Mutations in a nanobody designed against orotate phosphoribosyltransferase

The target was orotate phosphoribosyltransferase from Bifidobacterium animalis subsp. lactis.

Target sequence: MTEALDTRFTQFLLESQALKFGSFTLKSGRQSPYFINAGAFDDGAKIATLGEFYAEKIQQEIAASNLAARIDTVFGPAYKGIPLAVATTIAMQHRFNASIGYTFDRKEKKDHGDGGTMVGKPLEDGMNVLLVDDVMTAGTAVREVVPKLKAQADVNIVGLVLSVDRMEKTKDSDLSAVQDVQREFGFPVFAIANVKEIFAAGRQLIGEHGQPYVTDEIAKAAEEYLTQYGA

Starting nanobody (numbered sequentially, not by an antibody scheme): EVQLVESGGGVVQPGGSLRLSCAASGFSVSRARMYWYRQAAGIERELIASISIFGKTYYVDSVKGRFTISRDNSENTMYLQMNSLRAEDTGLYYCAAYNLFSPSSDSGLYWGQGTLVTVSS

Predicted complex (target, then binder):
């Protein structure tokens, strides 16, 4: 049987140095048993592999009837979402023979022309648009992008795919950012792995030292952390 | 079917060199973290080296500077270059892999059958 997608993705996050277990002091002063560096995917091997995981997640959710089968374009919010959208669509073509467009926004408006804010496959009425993003802490990018998309055309936003769901309460509610976005916008949000799956995978995965990535000590810290901050 | 086949073991004098090979089938070595373990008589297998899917290497202190792990994606093969061999390096050498994109039989490492290295005068 195929190893679970979340376990394989967790190994990829660890191997790329995007994910580390341990004891970290975050900018907020919060102590965390893990750290995610979304900027770790800075070469061709890493970004191509990331795109394959997004493509596999998309196909998995289509097969489960949780995501629309027809996707006209993948939208990646500038700037971090741009390489994600491109890499995902490349992987959809190579792995699944699915020819899907990609679209992204500009941060800066043009001084001339029609003031176009979108690049890639043009948005048209009736298109099914899938959003991609890396890690969502508060949903700011989604809230910014949804109005931009709807201003361009009468599109259907069929979902959002994220790398990791941290499953942490937002500042303003007992819900996670994923839960808040689903409630606010009504489209499904999928993460390739959530934080509970990541720690479970880390108990099984063998690191460079021949030991599991997640020790009993780290597992206890993770349990305490999620009790305190989890949604 | 996933298989790992070690070769290159043999008898060598102290100070000598050997290169071990681990030929893989059923998955790409470029998509797996791979390991070399060794087992001396009466002792549990011990990790001696590993290489990540992105090429980062690790060595235990007892072999650091003497052994080099590498792989050749075109031959789908991992290697262990062993230099300055010592009597305590004697044992069965196993390769192992955890593959991101191929089925795993037991949710764990796939293992080879081992190749014997004997360092004696």
């Amino acid at each position: 049987m195929t190893e679970a997608l979340d376990t394989r993705f967790t190994q990829f996050l660890l191997e790329s140095q995007a994910l580390k277990f341990g004891s970290f002091t975050l900018k907020s002063g919060r102590q965390s048993p893990y750290f995610i560096n979304a900027g770790a995917f800075d070469d061709g091997a890493k970004i191509a592999t990331l795109g394959e995981f997004y493509a596999e997640k998309i196909q998995q959710e289509i097969a489960a009837s949780n995501l629309a089968a027809r996707i006209d374009t993948v939208f990646g919010p500038a700037y971090k979402g741009i390489p994600l959208a491109v890499a995902t669509t490349i992987a959809m073509q190579h792995r699944f023979n699915a020819s899907i467009g990609y679209t992204f926004d500009r941060k800066e408006k043009k001084d001339h022309g029609d003031g176009g804010t979108m690049v890639g496959k043009p948005l048209e009425d009736g298109m099914n648009v899938l959003l991609v993003d890396d890690v969502m802490t508060a949903g700011t990018a989604v809230r910014e992008v949804v109005p931009k998309l709807k201003a361009q055309a009468d599109v259907n936003i069929v979902g959002l795919v994220l790398s990791v769901d941290r499953m942490e309460k937002t500042k303003d509610s007992d819900l996670s950012a994923v839960q808040d976005v689903q409630r606010e916008f009504g489209f499904p949000v999928f993460a390739i792995a959530n934080v509970k799956e990541i720690f479970a995978a880390g108990r099984q995965l063998i690191g460079e030292h021949g030991q599991p990535y997640v020790t009993d000590e780290i597992a206890k810290a993770a349990e305490e952390y999620l009790t305190q901050y989890g949604a | 079917e996933v298989q790992l086949v070690e070769s290159g073991g043999g008898v060598v004098q102290p100070g000598g060199s050997l290169r071990l090979s681990c030929a893989a089938s059923g998955f790409s070595v470029s998509r797996a973290r791979m390991y070399w373990y060794r087992q001396a008589a009466g002792i549990e297998r011990e990790l001696i080296a590993s290489i990540s899917i992105f090429g980062k290497t690790y060595y235990v202190d007892s072999v650091k500077g003497r052994f080099t792990i590498s792989r050749d994606n075109s031959e789908n093969t991992m290697y262990l270059q062993m230099n300055s061999l010592r009597a305590e390096d004697t044992g069965l050498y196993y390769c192992a892999a955890y593959n991101l994109f191929s089925p795993s039989s037991d949710s764990g490492l796939y293992w080879g059958q081992g190749t014997l290295v004997t360092v004696s005068s």

All structures and binding effects described here were predicted by computation, and none was measured.

1. The first candidate carried R33N in CDR1, where the arginine had lain against target E15 and E208 and formed a salt bridge with E15. It scored far below the starting design, which remained the incumbent. No reliable binding pose emerged, so the asparagine's contacts could not be assigned. A short, neutral side chain probably could not replace a long, positive one between two glutamates.

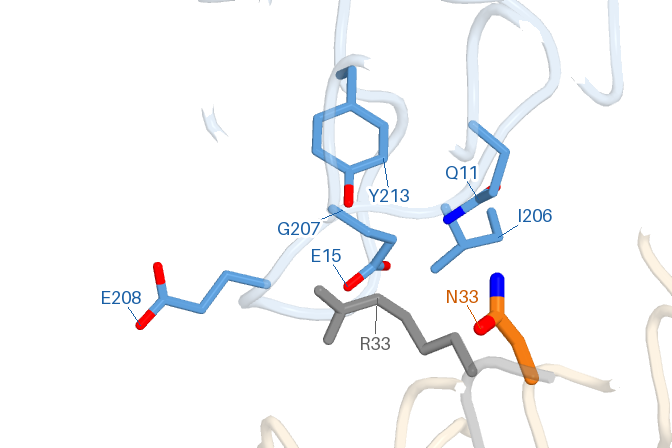
The R33N site is shown with target E15, E208 and neighbors, with the old side chain in gray, the new one in orange and target residues in blue. Dashes in these pictures mark polar contacts in a single prediction; only those that persist from model to model count as bonds in the text.

2. Y58F removed the hydroxyl from a CDR2 tyrosine that had packed against target E208 and H209 and hydrogen-bonded to H209. The candidate scored about level with the incumbent and was not kept. The phenylalanine retained both packing contacts without the hydrogen bond, while binder L47 lost touch with target G210. The hydroxyl therefore appeared to contribute little.

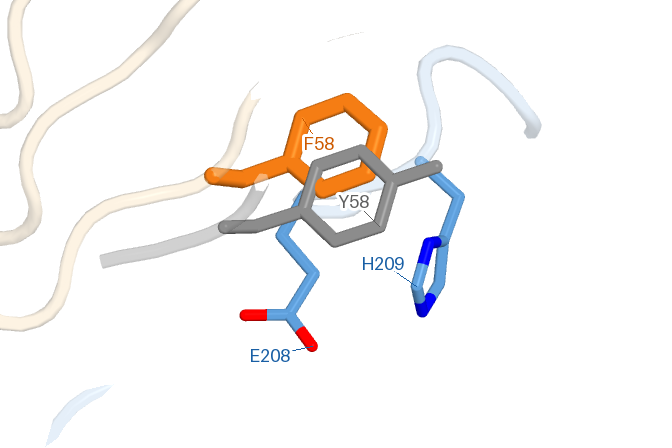
Y58F is shown beside target E208 and H209.

3. L109Y replaced a CDR3 leucine that had made no consistent contact with the target. This mutation was expected to enhance affinity greatly, and the candidate became the incumbent. The tyrosine rested against target I206 and hydrogen-bonded to its backbone. A longer, rigid side chain with a polar tip apparently let an unused position reach this target loop.

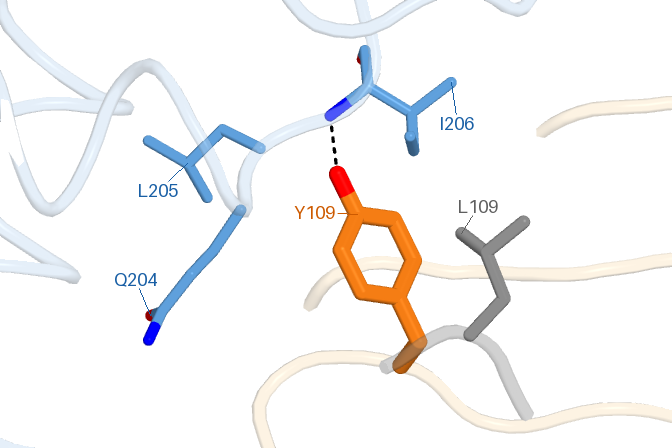
L109Y is shown with target Q204, L205 and I206.

4. Y98F altered a CDR3 tyrosine that, in the incumbent, hydrogen-bonded to target E3 and packed against E3, R8, Q11 and L205. Predicted affinity was essentially unchanged, and the incumbent stood. The phenylalanine lost contact with target E3 but kept R8, Q11 and L205, suggesting that the ring supplied most of this position's value.

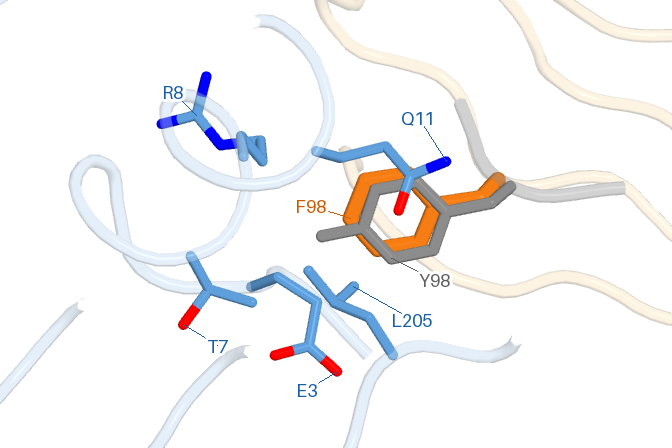
Y98F is shown among target E3, R8, Q11 and L205.

5. D106Q exchanged a CDR3 aspartate that had only grazed target M1. The candidate scored above the incumbent and replaced it, carrying both L109Y and D106Q forward. The glutamine itself made only marginal contact with target M1 and T2, but neighboring binder S107 gained a backbone-to-backbone hydrogen bond with target E3. The benefit may have been indirect, with removal of a negative charge letting CDR3 settle nearer that glutamate.

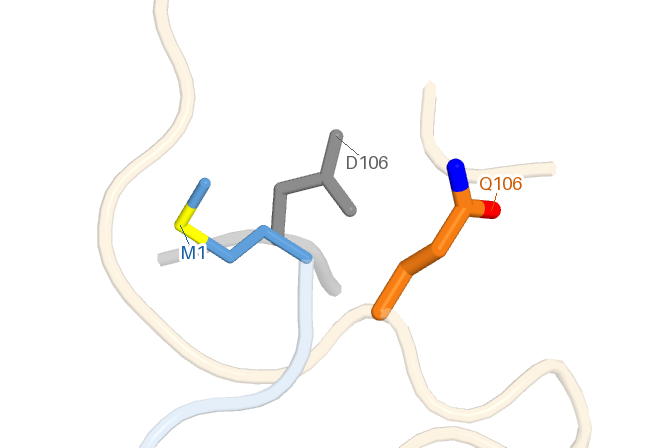
D106Q is shown near target M1, with the previous binder superimposed on the new pose.

6. Y98F was tried again, now alongside Q106, with the tyrosine still hydrogen-bonded to target E3 and in contact with E3, R8, Q11 and L205. The candidate scored on a par with the incumbent and was not adopted. This time the ring kept all those packing partners, and binder L100 and S107 gained contact with target R8. Either the lost hydrogen bond mattered little or the added packing offset it.

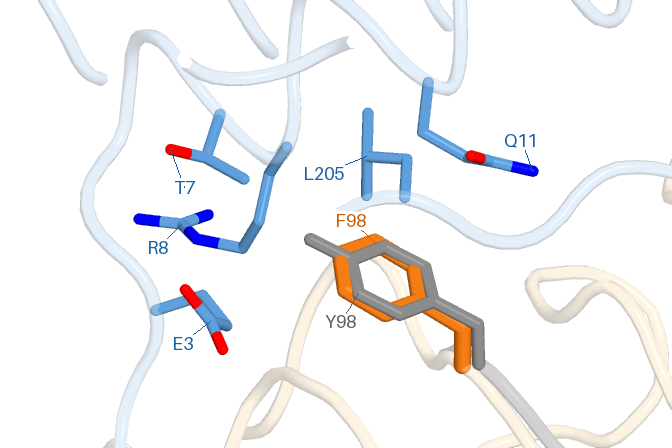
Y98F is shown with target E3, T7, R8, Q11 and L205.

7. This candidate combined R33I with F101W. Binder R33 had engaged target E15 and E208, while F101 in CDR3 had rested on the helical target residues E52, F53 and R95. The pair was expected to reduce affinity sharply and was discarded. The isoleucine touched target Q11 and E15 without a salt bridge, and the tryptophan kept the phenylalanine's partners and added target E56. Binder Y35, S50 and I53 lost their hydrogen bonds to target I206, E208 and E15, respectively, and binder R31 came close to the likewise positive target R95. Loss of the arginine was a plausible cause, given candidate 1, but the effects of the two mutations could not be separated.

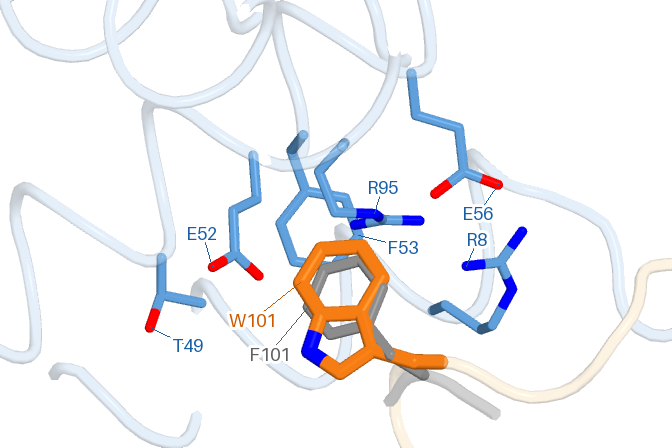
F101W is shown with target E52, F53, E56 and R95.

8. F101V put a small, branched side chain in place of the ring that lay on target E52, F53 and R95. It scored below the incumbent and was dropped. The valine found no lasting contact. Binder S105 lost its backbone hydrogen bond to target T2, and binder S107 traded its backbone pairing with target E3 for a different hydrogen bond to that backbone. Binder L100 and S107 gained packing against target R8, but valine seemed too short to reach the surface that the ring had covered.

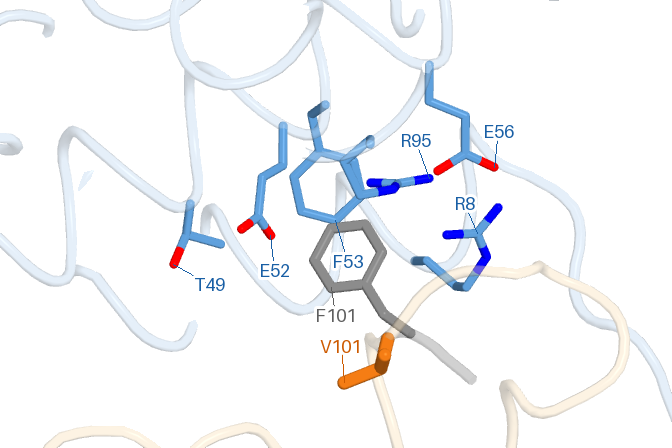
F101V is shown with target T49, E52, F53 and R95.

9. R33K kept the positive charge of the arginine that had formed a salt bridge with target E15 and leaned on E208. The mutation was expected to reduce affinity, so the incumbent was retained. The lysine preserved the salt bridge and hydrogen-bonded to target Y213, and binder S107 gained a hydrogen bond to target R8. However, the lysine no longer packed against target E208, and binder Y35 and S50 lost their bonds to the backbone of target I206 and E208. Charge alone thus seemed insufficient, and arginine's broad, flat guanidinium group may have helped hold that target loop in position.

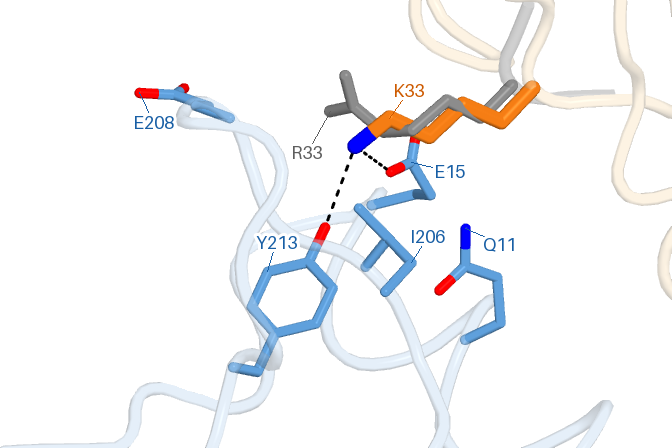
R33K is shown with target E15, I206, E208 and Y213.

10. Y109M substituted methionine for the tyrosine that contacted target I206 and hydrogen-bonded to its backbone. The candidate scored far below the incumbent and was set aside. The methionine made no stable contact, and binder Y98 lost its interactions with target E3 and R8, although binder Y35 and L100 gained packing against target I206 and R8, respectively. As with the original leucine, a hydrophobic side chain alone appeared inadequate. Whether the ring or the hydroxyl mattered more was not resolved.

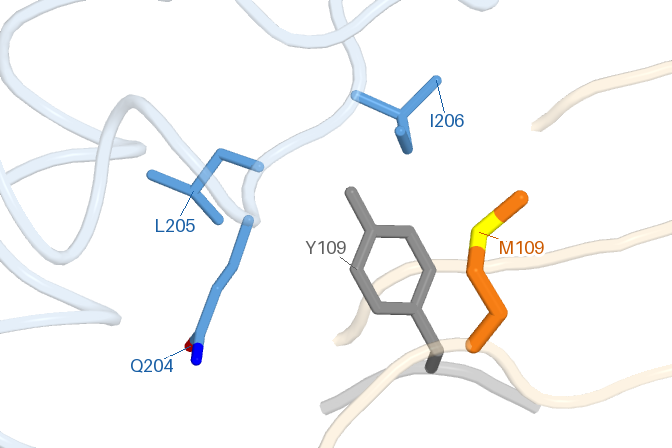
Y109M is shown beside target Q204, L205 and I206.

11. Y58N placed a small amide where the CDR2 tyrosine had covered target E208 and H209 and hydrogen-bonded to the histidine. It was expected to reduce affinity and was not carried forward. The asparagine reached only target E208. Binder R33 lost its packing against that glutamate and binder S50 its hydrogen bond to it, while binder S107 gained a bond to target R8. Together with the neutral Y58F result, this pointed to the aromatic ring as the useful feature.

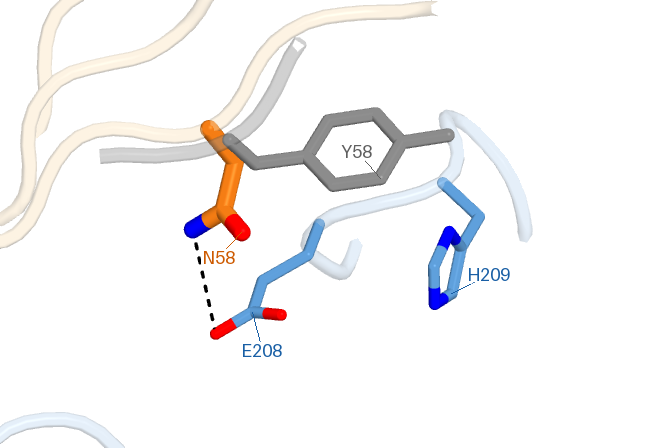
Y58N is shown with target E208 and H209.

12. S52G in CDR2 was combined with Y98F. The serine had only brushed target E15, while the tyrosine had hydrogen-bonded to target E3 and packed against E3, R8, Q11 and L205. Scoring above the incumbent, this candidate took its place, and both mutations were kept. The glycine remained marginal to target E15, and the phenylalanine retained the tyrosine's packing. Binder Y35 gained packing against target I206, as did binder L100 and S107 against target R8. Because Y98F alone had been neutral on the same background in candidate 6, the gain probably required S52G, by itself or together with Y98F. Glycine may have allowed a small backbone adjustment, but its own contacts did not explain the result.

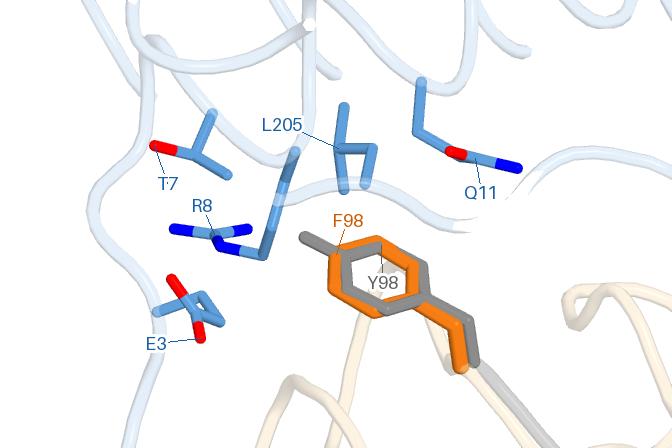
The Y98F site is shown with target E3, R8, Q11 and L205.

13. L100K introduced a charge at a CDR3 leucine that had nestled against target R8, Q11, F12 and F53, with its backbone hydrogen-bonded to R8. The mutation was expected to reduce affinity and was rejected. The binding pose shifted, and the lysine formed a salt bridge with target E3, touched L205, and hydrogen-bonded to Q204 and, through its backbone, to Q11. Binder R33 and Y35 picked up target G207, and binder K56 met target Q17, but binder Y35, L47 and F98 lost packing against target I206, G210 and E3, respectively. The new polar contacts apparently did not repay the loss of leucine from a partly aromatic patch.

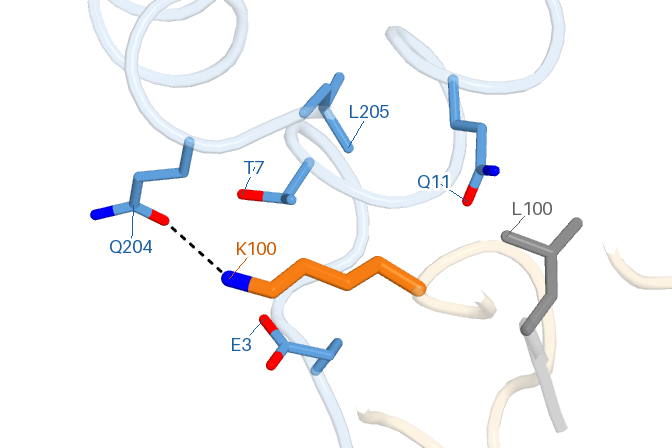
L100K is shown with target E3, Q11, Q204 and L205, with the previous binder superimposed on the new pose.

14. N99E changed a CDR3 asparagine that had made only glancing contact with target R8. It scored below the incumbent, which stayed in place. The glutamate likewise scarcely reached target R8 and formed no salt bridge, and binder L100 lost its packing against that arginine. The mutation may have disturbed its neighbor without making a useful charge pair in return.

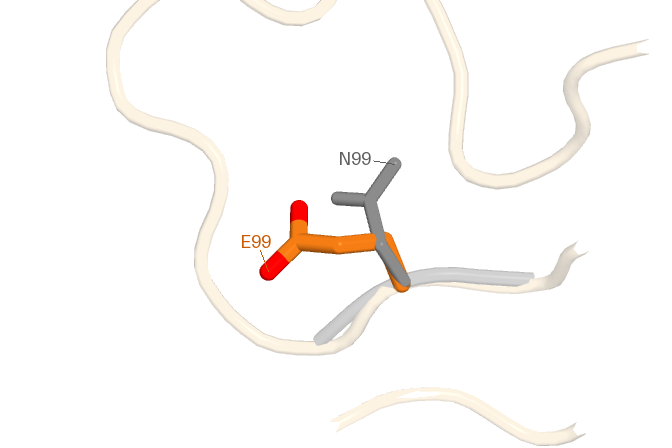
N99E is shown with no target residue near enough to be drawn.

The best design overall was candidate 12, which carried S52G, Y98F, D106Q and L109Y. It scored far above the starting nanobody, and its interface was predicted with confidence.

Final sequence: EVQLVESGGGVVQPGGSLRLSCAASGFSVSRARMYWYRQAAGIERELIASIGIFGKTYYVDSVKGRFTISRDNSENTMYLQMNSLRAEDTGLYYCAAFNLFSPSSQSGYYWGQGTLVTVSS

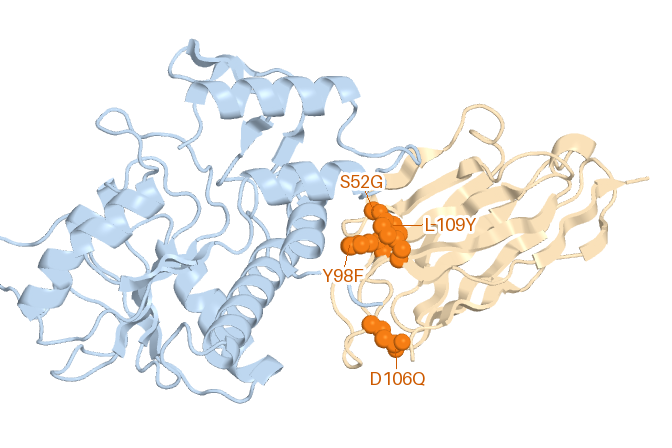
The final complex is shown with the target in pale blue, the binder in pale orange and the side chains that differ from the start as orange spheres.

The predictions favored a binder that engaged both the target's helices and its loop from L205 to G210. At the loop, they favored arginine at binder position 33, spanning target E15 and E208, an aromatic ring at 58 against target H209, and tyrosine at 109 to reach the backbone of target I206. On the helices, they favored leucine at binder position 100 and phenylalanine at 101, while 98 accepted either tyrosine or phenylalanine. Glutamine at 106 and glycine at 52, the latter tested only with F98, seemed to help indirectly. Binder R31 and K56 supplied salt bridges, Y35, S50 and I53 hydrogen bonds, and L47 and F54 packing, but none of these was varied. The predictions disfavored replacing binder R33, even with lysine, removing the rings at 58, 101 or 109, and introducing glutamate at 99 or lysine at 100.